A minibinder against a Streptomyces ParB/Sulfiredoxin domain protein

Our target is a ParB/Sulfiredoxin domain-containing protein from an unclassified Streptomyces, possibly just one domain of the full protein.

Here is its sequence: MAAKEKQYFHAPPFRYDIDAAWRLIERSPRETHRIKVSEWARALGLAKTPEEYQADGKIPLVNYNVDEEYAKTVDISKPLIFVDVSGKGEEATYIMIDGGHRLRRAVIEGVEELPGYALDKAEAALIREVKFYR

We start from this three-helix binder of 66 residues: MTRLEILKIIHRAAMEFVKTEKQIEQLIIIYREELEKLKNFGYSEELIDEQAEEFKKLLIKFWNSR

Here is the predicted structure of the unmutated complex.
């Protein structure tokens, strides 16, 4: 196999290394959380197709756009990944960095919950890059 | 949680790393460029412009309130 493409989640100025996220989880095993599909899909703009959002005059968050056909092929048993993006001394606040297509497929199939991992502040910092240019 | 709340979380977290007004200007450009890619999915330029202005206003608001 040729070198695998690096997988990143982009939320400028942040870029999260998804491969590194999985390595952290492997080195520090933890239990998954039960993630409510309808709530997160609505929050991330994955509850509807792009055509449906356009008909409503809306654009979902650019960070979570998915390919509808690809979404139908992904393994939804693979856990989602969330990271704590709160500042020092602030309450934990999470965003999803992996699993957009899995979440979209779960919406399509009417799945109520998916498994998800949480990375804390220190772990998030280890996999995060900060830059202000492309 | 809503779409706007997620956007606010991301932009608020970014403010701990922004040091200059030029960096805010760079972020506005970067988000505009990412939104322009949505033309490949059939999104209209009018909707893209509206979203780009929403992002710009939020970034400026957070920069001014730090």
């Amino acid at each position: 196999m040729a070198a695998k493409e690096k997988q990143y989640f982009h939320a400028p100025p942040f870029r999260y290394d998804i491969d590194a996220a999985w390595r952290l989880i492997e080195r520090s095993p933890r239990e998954t959380h039960r993630i409510k599909v309808s709530e997160w899909a609505r929050a991330l703009g994955l509850a509807k197709t792009p055509e449906e959002y356009q008909a409503d005059g809306k654009i979902p968050l650019v960070n979570y756009n998915v390919d509808e056909e690809y979404a139908k092929t992904v393994d939804i048993s693979k856990p989602l990944i969330f990271v704590d993006v709160s500042g020092k001394g602030e309450e934990a606040t999470y965003i999803m960095i992996d699993g957009g297509h899995r979440l979209r497929r779960a919406v399509i199939e009417g799945v109520e919950e998916l498994p998800g991992y949480a990375l804390d502040k220190a772990e998030a910092a280890l996999i995060r890059e900060v830059k202000f240019y492309r | 949680m809503t779409r706007l709340e997620i956007l606010k979380i991301i932009h608020r977290a970014a403010m701990e790393f922004v040091k200059t007004e030029k960096q805010i200007e760079q972020l506005i450009i970067i988000y505009r460029e990412e939104l322009e890619k949505l033309k490949n999915f059939g999104y209209s330029e009018e909707l893209i412009d509206e979203q780009a202005e929403e992002f710009k206003k939020l970034l400026i608001k957070f920069w001014n309130s730090r």

The site is largely nonpolar. On the target, it takes in P12, P13 and F14, strand residues I95 and V130, and loops carrying I59 to L61, T93, and F132 to R134. Every structure and binding effect here comes from computation, with nothing measured. Each candidate is compared with the parent sequence, meaning the best design so far.

We begin with L27F, in the binder's second helix, where leucine rests on target P12, P13 and F132. Predicted binding is reduced. The phenylalanine keeps both prolines but loses F132, so the rigid ring may fit this space less well.

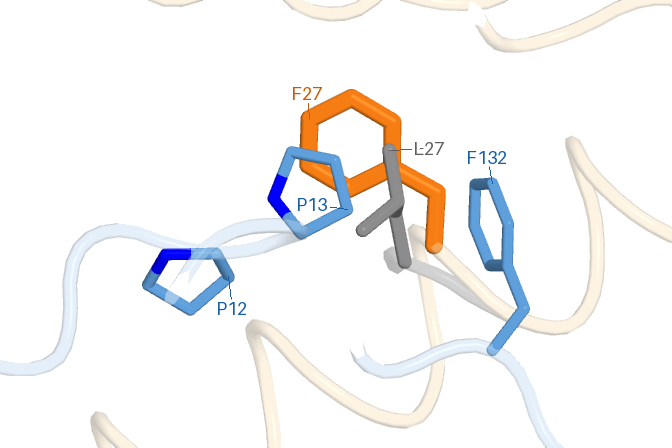
L27F beside target P12, P13 and F132, with the old side chain gray, the new one orange and target residues blue. Only one of the repeated predictions is pictured each time, with dashes for its possible hydrogen bonds; a bond that most other predictions lack is treated as absent in the text.

I10A shortens a first-helix isoleucine that touches target A11 and I95. This is expected to hurt badly, and no reliable bound arrangement emerges. Alanine probably leaves a gap where isoleucine buries nonpolar surface.

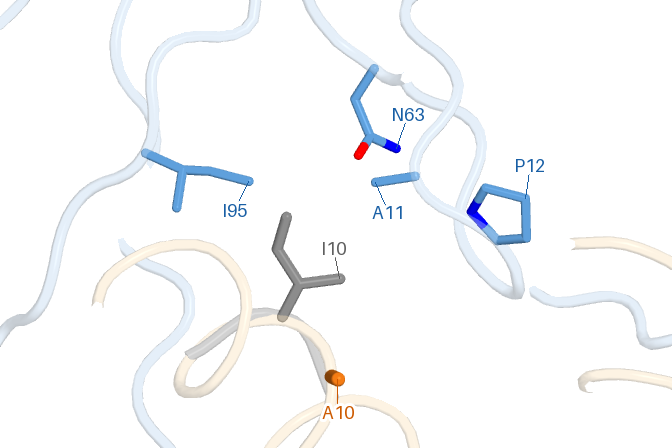
I10A laid onto the parent's pose, with target A11, P12, N63 and I95.

V18F enlarges a valine that meets target F132 from the loop after the first helix. Predicted binding is sharply reduced. The binder cannot be placed with confidence, so crowding by the ring is only a guess.

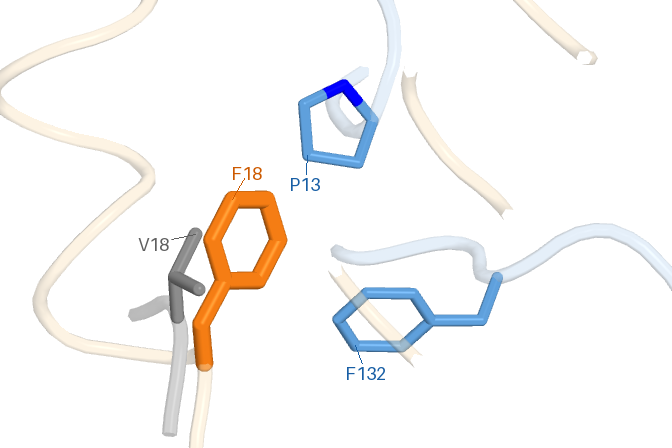
V18F near target P13 and F132.

Next comes A14V/F41I. Binder A14 lies against target P13 and F14, while binder F41 grazes target N65 and V66. The pair is expected to hurt. The valine touches only P13, and the isoleucine reaches target P50; either edit could be responsible.

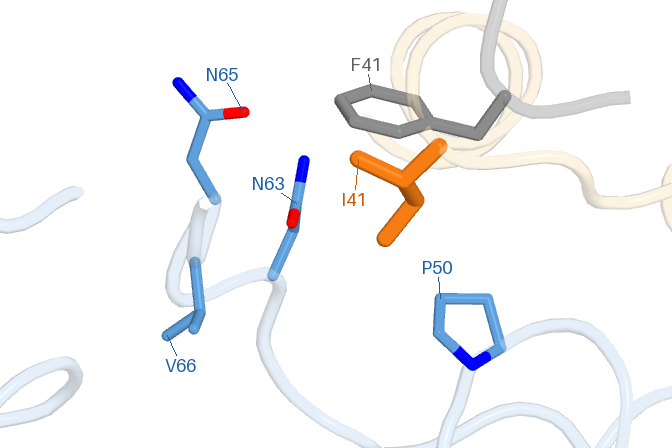
F41I with target P50, N63, N65 and V66.

In R3F/Y43F, the first-helix arginine hydrogen-bonds to the backbone of target A43 and I59 and touches P60 and L61. The loop tyrosine contacts target P50, Q54, I59 and P60. Predicted binding is reduced. Both new rings find extra partners, but the bond to I59 disappears and binder I6 leaves target L44 and L61. The added packing may not repay those losses.

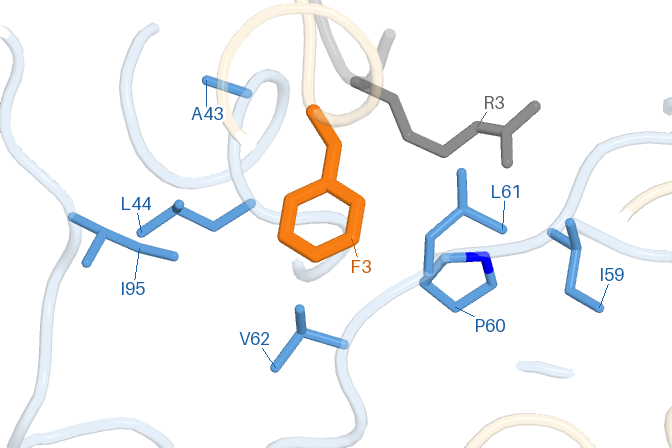
R3F with target A43, L44, I59 to V62, and I95.

V18G/F55V removes the side chain against target F132 and shrinks a third-helix phenylalanine that brushes target V62. Predicted binding is greatly reduced, with no dependable placement. Lost packing or a floppier glycine loop could explain it, though F55V may contribute.

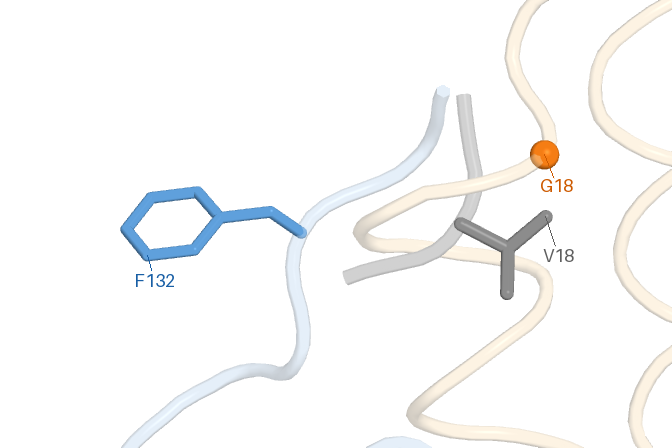
V18G next to target F132.

Q23I/L38N changes two second-helix residues, the glutamine on target F132 and the leucine on target N65. Together they are expected to hurt severely, and the modelled complex is uncertain. Both replacements tend to favor helices less than the originals, but we cannot separate their effects.

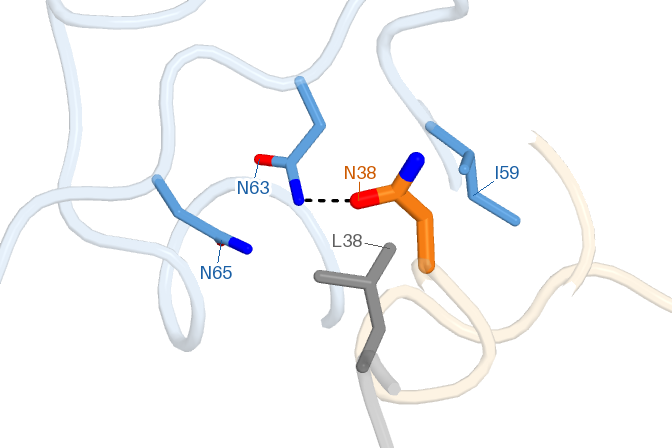
L38N with target I59, N63 and N65.

Now consider Y31H/F55E. The second-helix tyrosine hydrogen-bonds to the backbone of target P12 and touches P12 and V62, while binder F55 only skims V62. Predicted binding is improved, and this becomes the parent sequence. Histidine keeps just the P12 packing, and glutamate makes no lasting target contact. Meanwhile, binder M1 and R3 form new backbone bonds to target A43 and I59, respectively, replacing earlier bonds from R3. The binder may be seated more comfortably, though neither edit can take the credit alone.

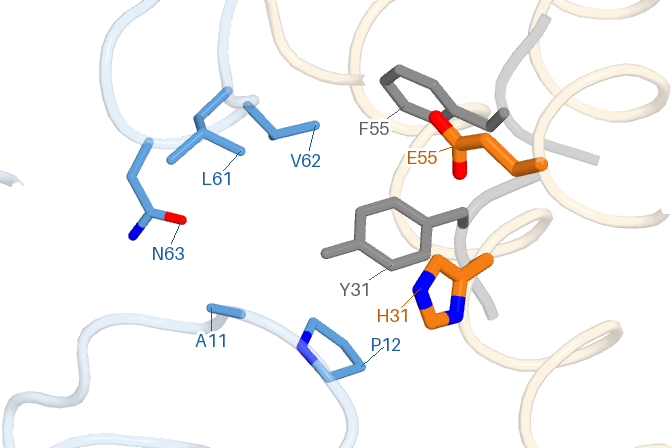
Y31H/F55E with target A11, P12, L61, V62 and N63.

F17L replaces a first-helix ring lying against target F14 and V130. The edit is expected to hurt. Leucine reaches the same two partners, which suggests that a broad aromatic face suits them better than a branched chain.

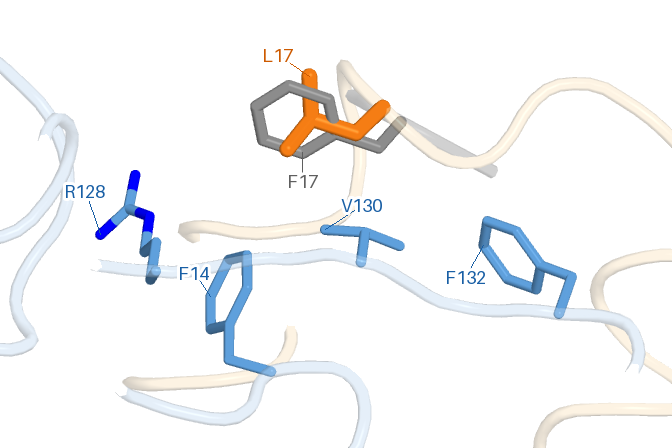
F17L among target F14, R128, V130 and F132.

With L38K/G42S, we change a leucine that now touches target I59 and V62, and a loop glycine whose backbone bonds to target Q54. Predicted binding is essentially unchanged, so the parent stays. Lysine keeps I59 and hydrogen-bonds to the backbone of target P60 and L61, while serine preserves the Q54 bond. A few contacts vanish elsewhere, perhaps cancelling the gains.

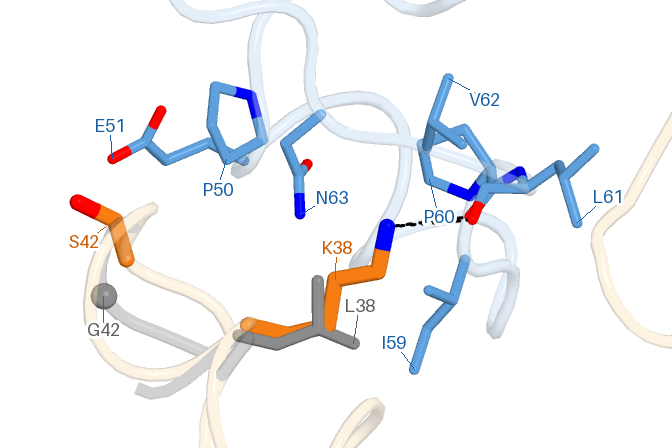
L38K/G42S with target P50, E51 and I59 to N63.

A14V returns on its own, again at the alanine facing target P13 and F14. This time predicted binding is strongly reduced. Valine touches both, but binder L27 loses target F132 and binder I9 loses target S86. A branched side chain here may wedge the surfaces apart, and valine is also a poorer helix former.

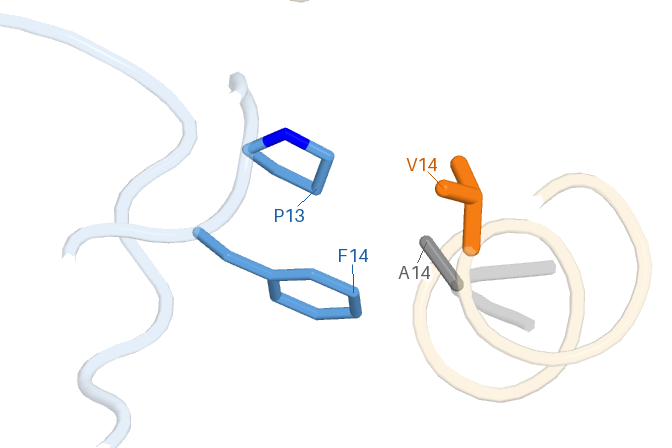
A14V against target P13 and F14.

I10Y puts a ring in place of the isoleucine, which in this parent contacts target F14 and V85. It is expected to hurt considerably. Tyrosine hydrogen-bonds to the backbone of target A11 and P12, but loses V85, and the backbone bonds from binder M1 and R3 go too. It is probably too bulky for a spot where alanine seems too small.

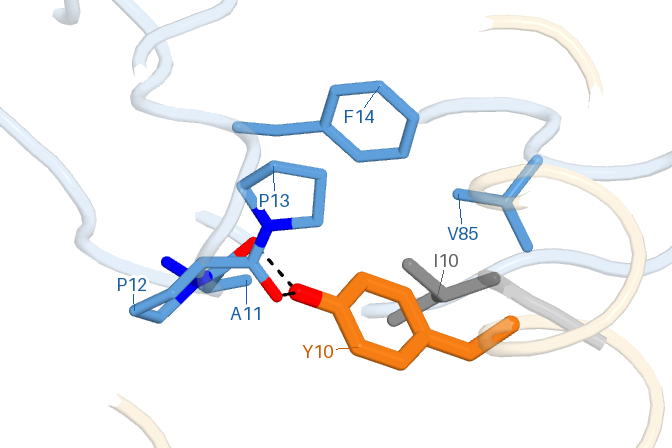
I10Y with target A11 to F14, and V85.

F17M offers a flexible chain in place of the ring on target F14 and V130. Again, predicted binding is reduced. Like leucine, methionine retains both partners, strengthening the inference that the ring's size and flatness matter.

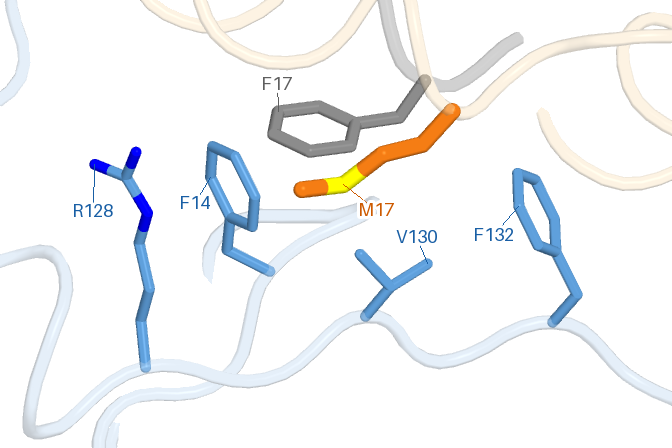
F17M among target F14, R128, V130 and F132.

I6D/A13D adds two negative charges to the first helix. Binder I6 sits on target L61 and I95, while binder A13 lightly touches target F14 and V85 to G87. Predicted binding is much reduced. The binder shifts, and although its D13 forms a salt bridge with target R128, its D6 has no stable partner. Putting charge against nonpolar surface is a plausible cost, but the two edits are not tested apart.

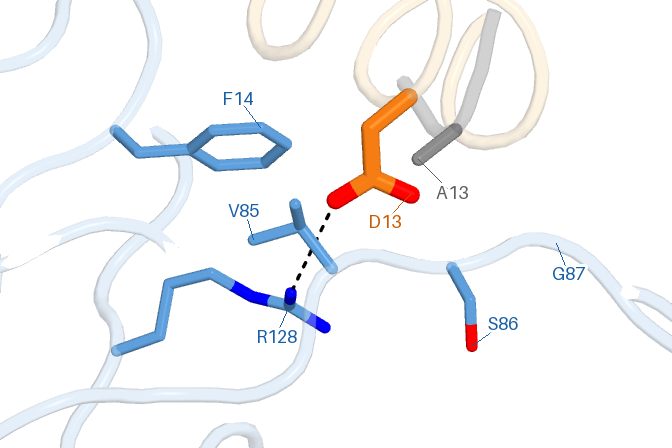
A13D with target F14, V85, S86, G87 and R128.

M1Q changes the binder's first residue, which touches target T93 and makes a backbone bond to target A43. The edit is expected to help greatly, and it joins the parent sequence. Glutamine keeps T93 but gives up that bond, so its own contacts do not explain the gain. The binder shifts, bringing its A13 onto target F14, its F17 onto F132 and its K22 onto Y133. Closer engagement of these aromatic residues may be the benefit.

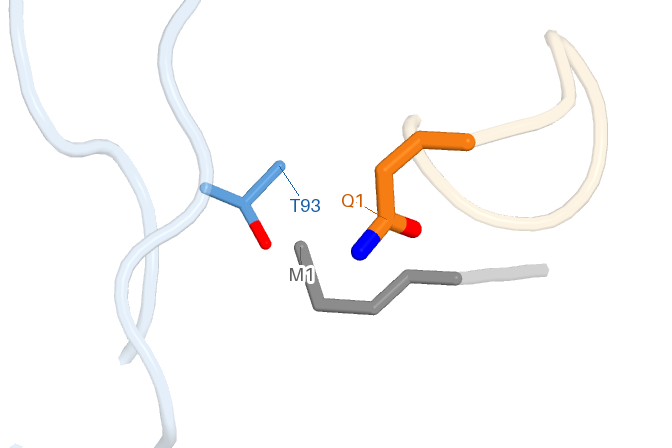
M1Q beside target T93, with the old binder laid onto the new pose.

A14W/V18H enlarges both the alanine on target P13 and F14 and the valine on target F132. Predicted binding is heavily reduced. Tryptophan adds target V130 and F132, but histidine finds no consistent partner. The binder moves, its F17 losing F132 and its K22 and Q26 losing target Y133. Crowding seems likely, since enlarging either position alone also fares poorly.

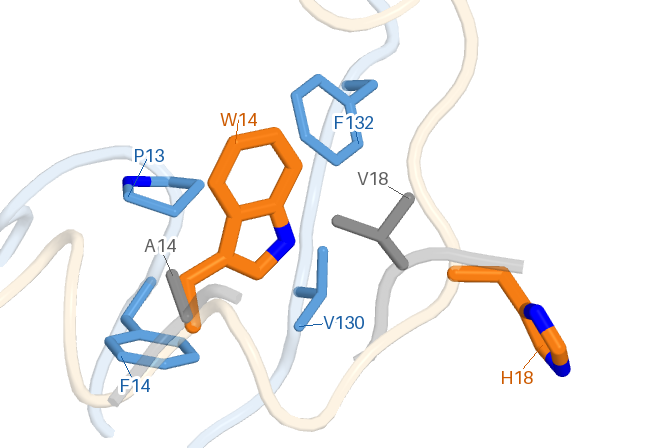
A14W/V18H with target P13, F14, V130 and F132.

We revisit I10Y on the current parent, where the isoleucine still meets target F14 and V85. Once more, it is expected to hurt badly. Tyrosine keeps both and adds target A11 and I95, yet binder F17 and V18 come off target F132. Extra bulk here apparently costs packing farther along the helix.

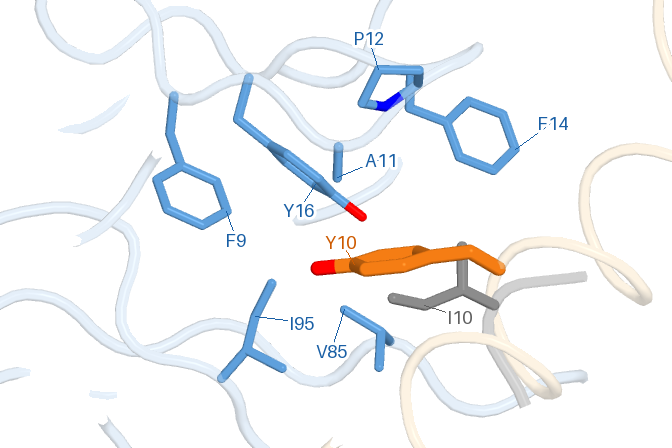
I10Y with target F9, A11, P12, F14, Y16, V85 and I95.

F41Y adds a hydroxyl to a second-helix ring that now rests on target I59, P60 and L61. Predicted binding is about the same, and we keep the parent. Tyrosine retains only L61, so this end of the interface appears fairly forgiving.

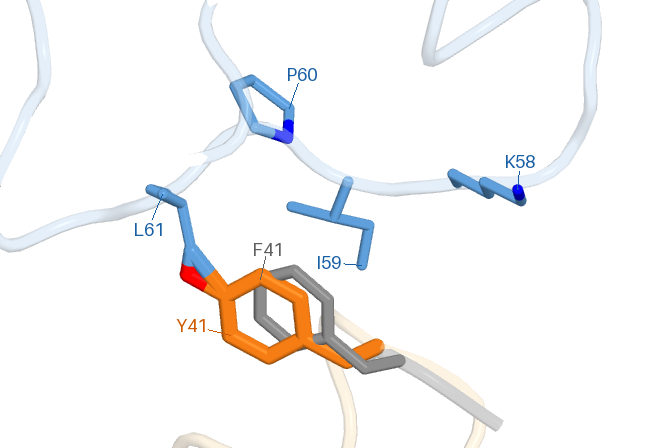
F41Y with target K58 to L61.

Q26N takes one carbon out of a second-helix glutamine lying against target F132 and Y133. Predicted binding is markedly reduced. Asparagine hydrogen-bonds to the F132 backbone but loses the packing on both rings, and the binder shifts, its K22 leaving Y133. Glutamine's extra reach probably matters more than the new bond.

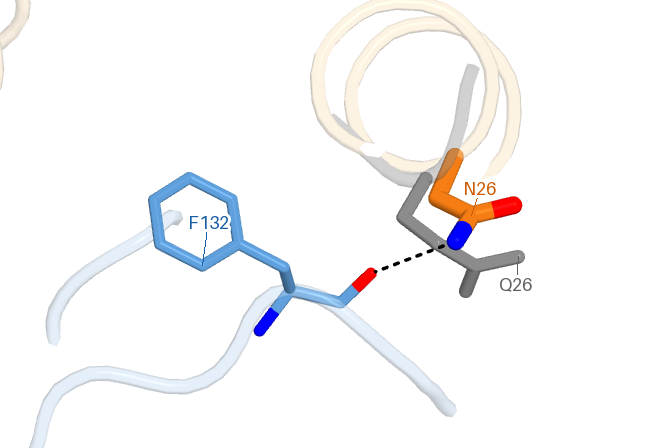
Q26N near target F132, with the old binder laid onto the new pose.

The best design overall therefore carries M1Q/Y31H/F55E. Its predicted binding is greatly improved over the start, and its interface is modelled with confidence.

Its sequence is: QTRLEILKIIHRAAMEFVKTEKQIEQLIIIHREELEKLKNFGYSEELIDEQAEEEKKLLIKFWNSR

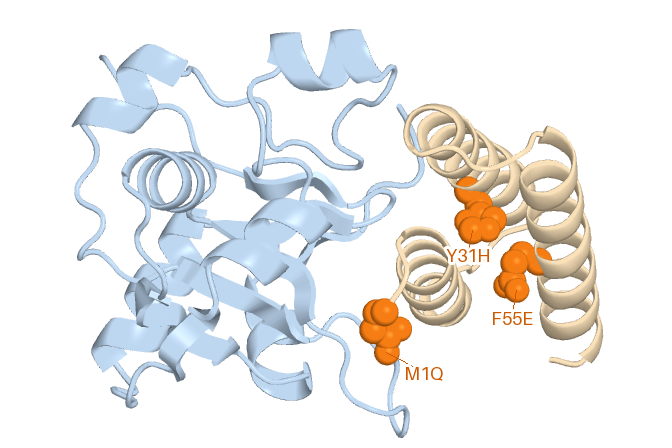
The final complex, with the target pale blue, the binder pale orange and side chains that differ from the start as orange spheres.

So what does this target want? The predictions favor closely fitted packing across its P12, P13, F14 and F132. On the binder's first helix, that means a medium-sized branched residue at I10, a small one at A14 and an aromatic ring at F17, followed by a compact V18. Binder I6 and I9 extend the nonpolar face over target I95, V85 and T93. On the second helix, binder L27 and I30 cover the prolines and F132, while Q26 needs its full length to lie against F132 and Y133.

Away from that center, the predictions favor glutamine at binder position 1 and the pairing of H31 with E55, and they tolerate L38K/G42S and F41Y. They argue against added bulk at binder positions 10, 14, 18 and 27, trimming I10 or Q26, and placing aspartates at both 6 and 13. Above all, they discourage buying a new contact at the expense of the fit around it.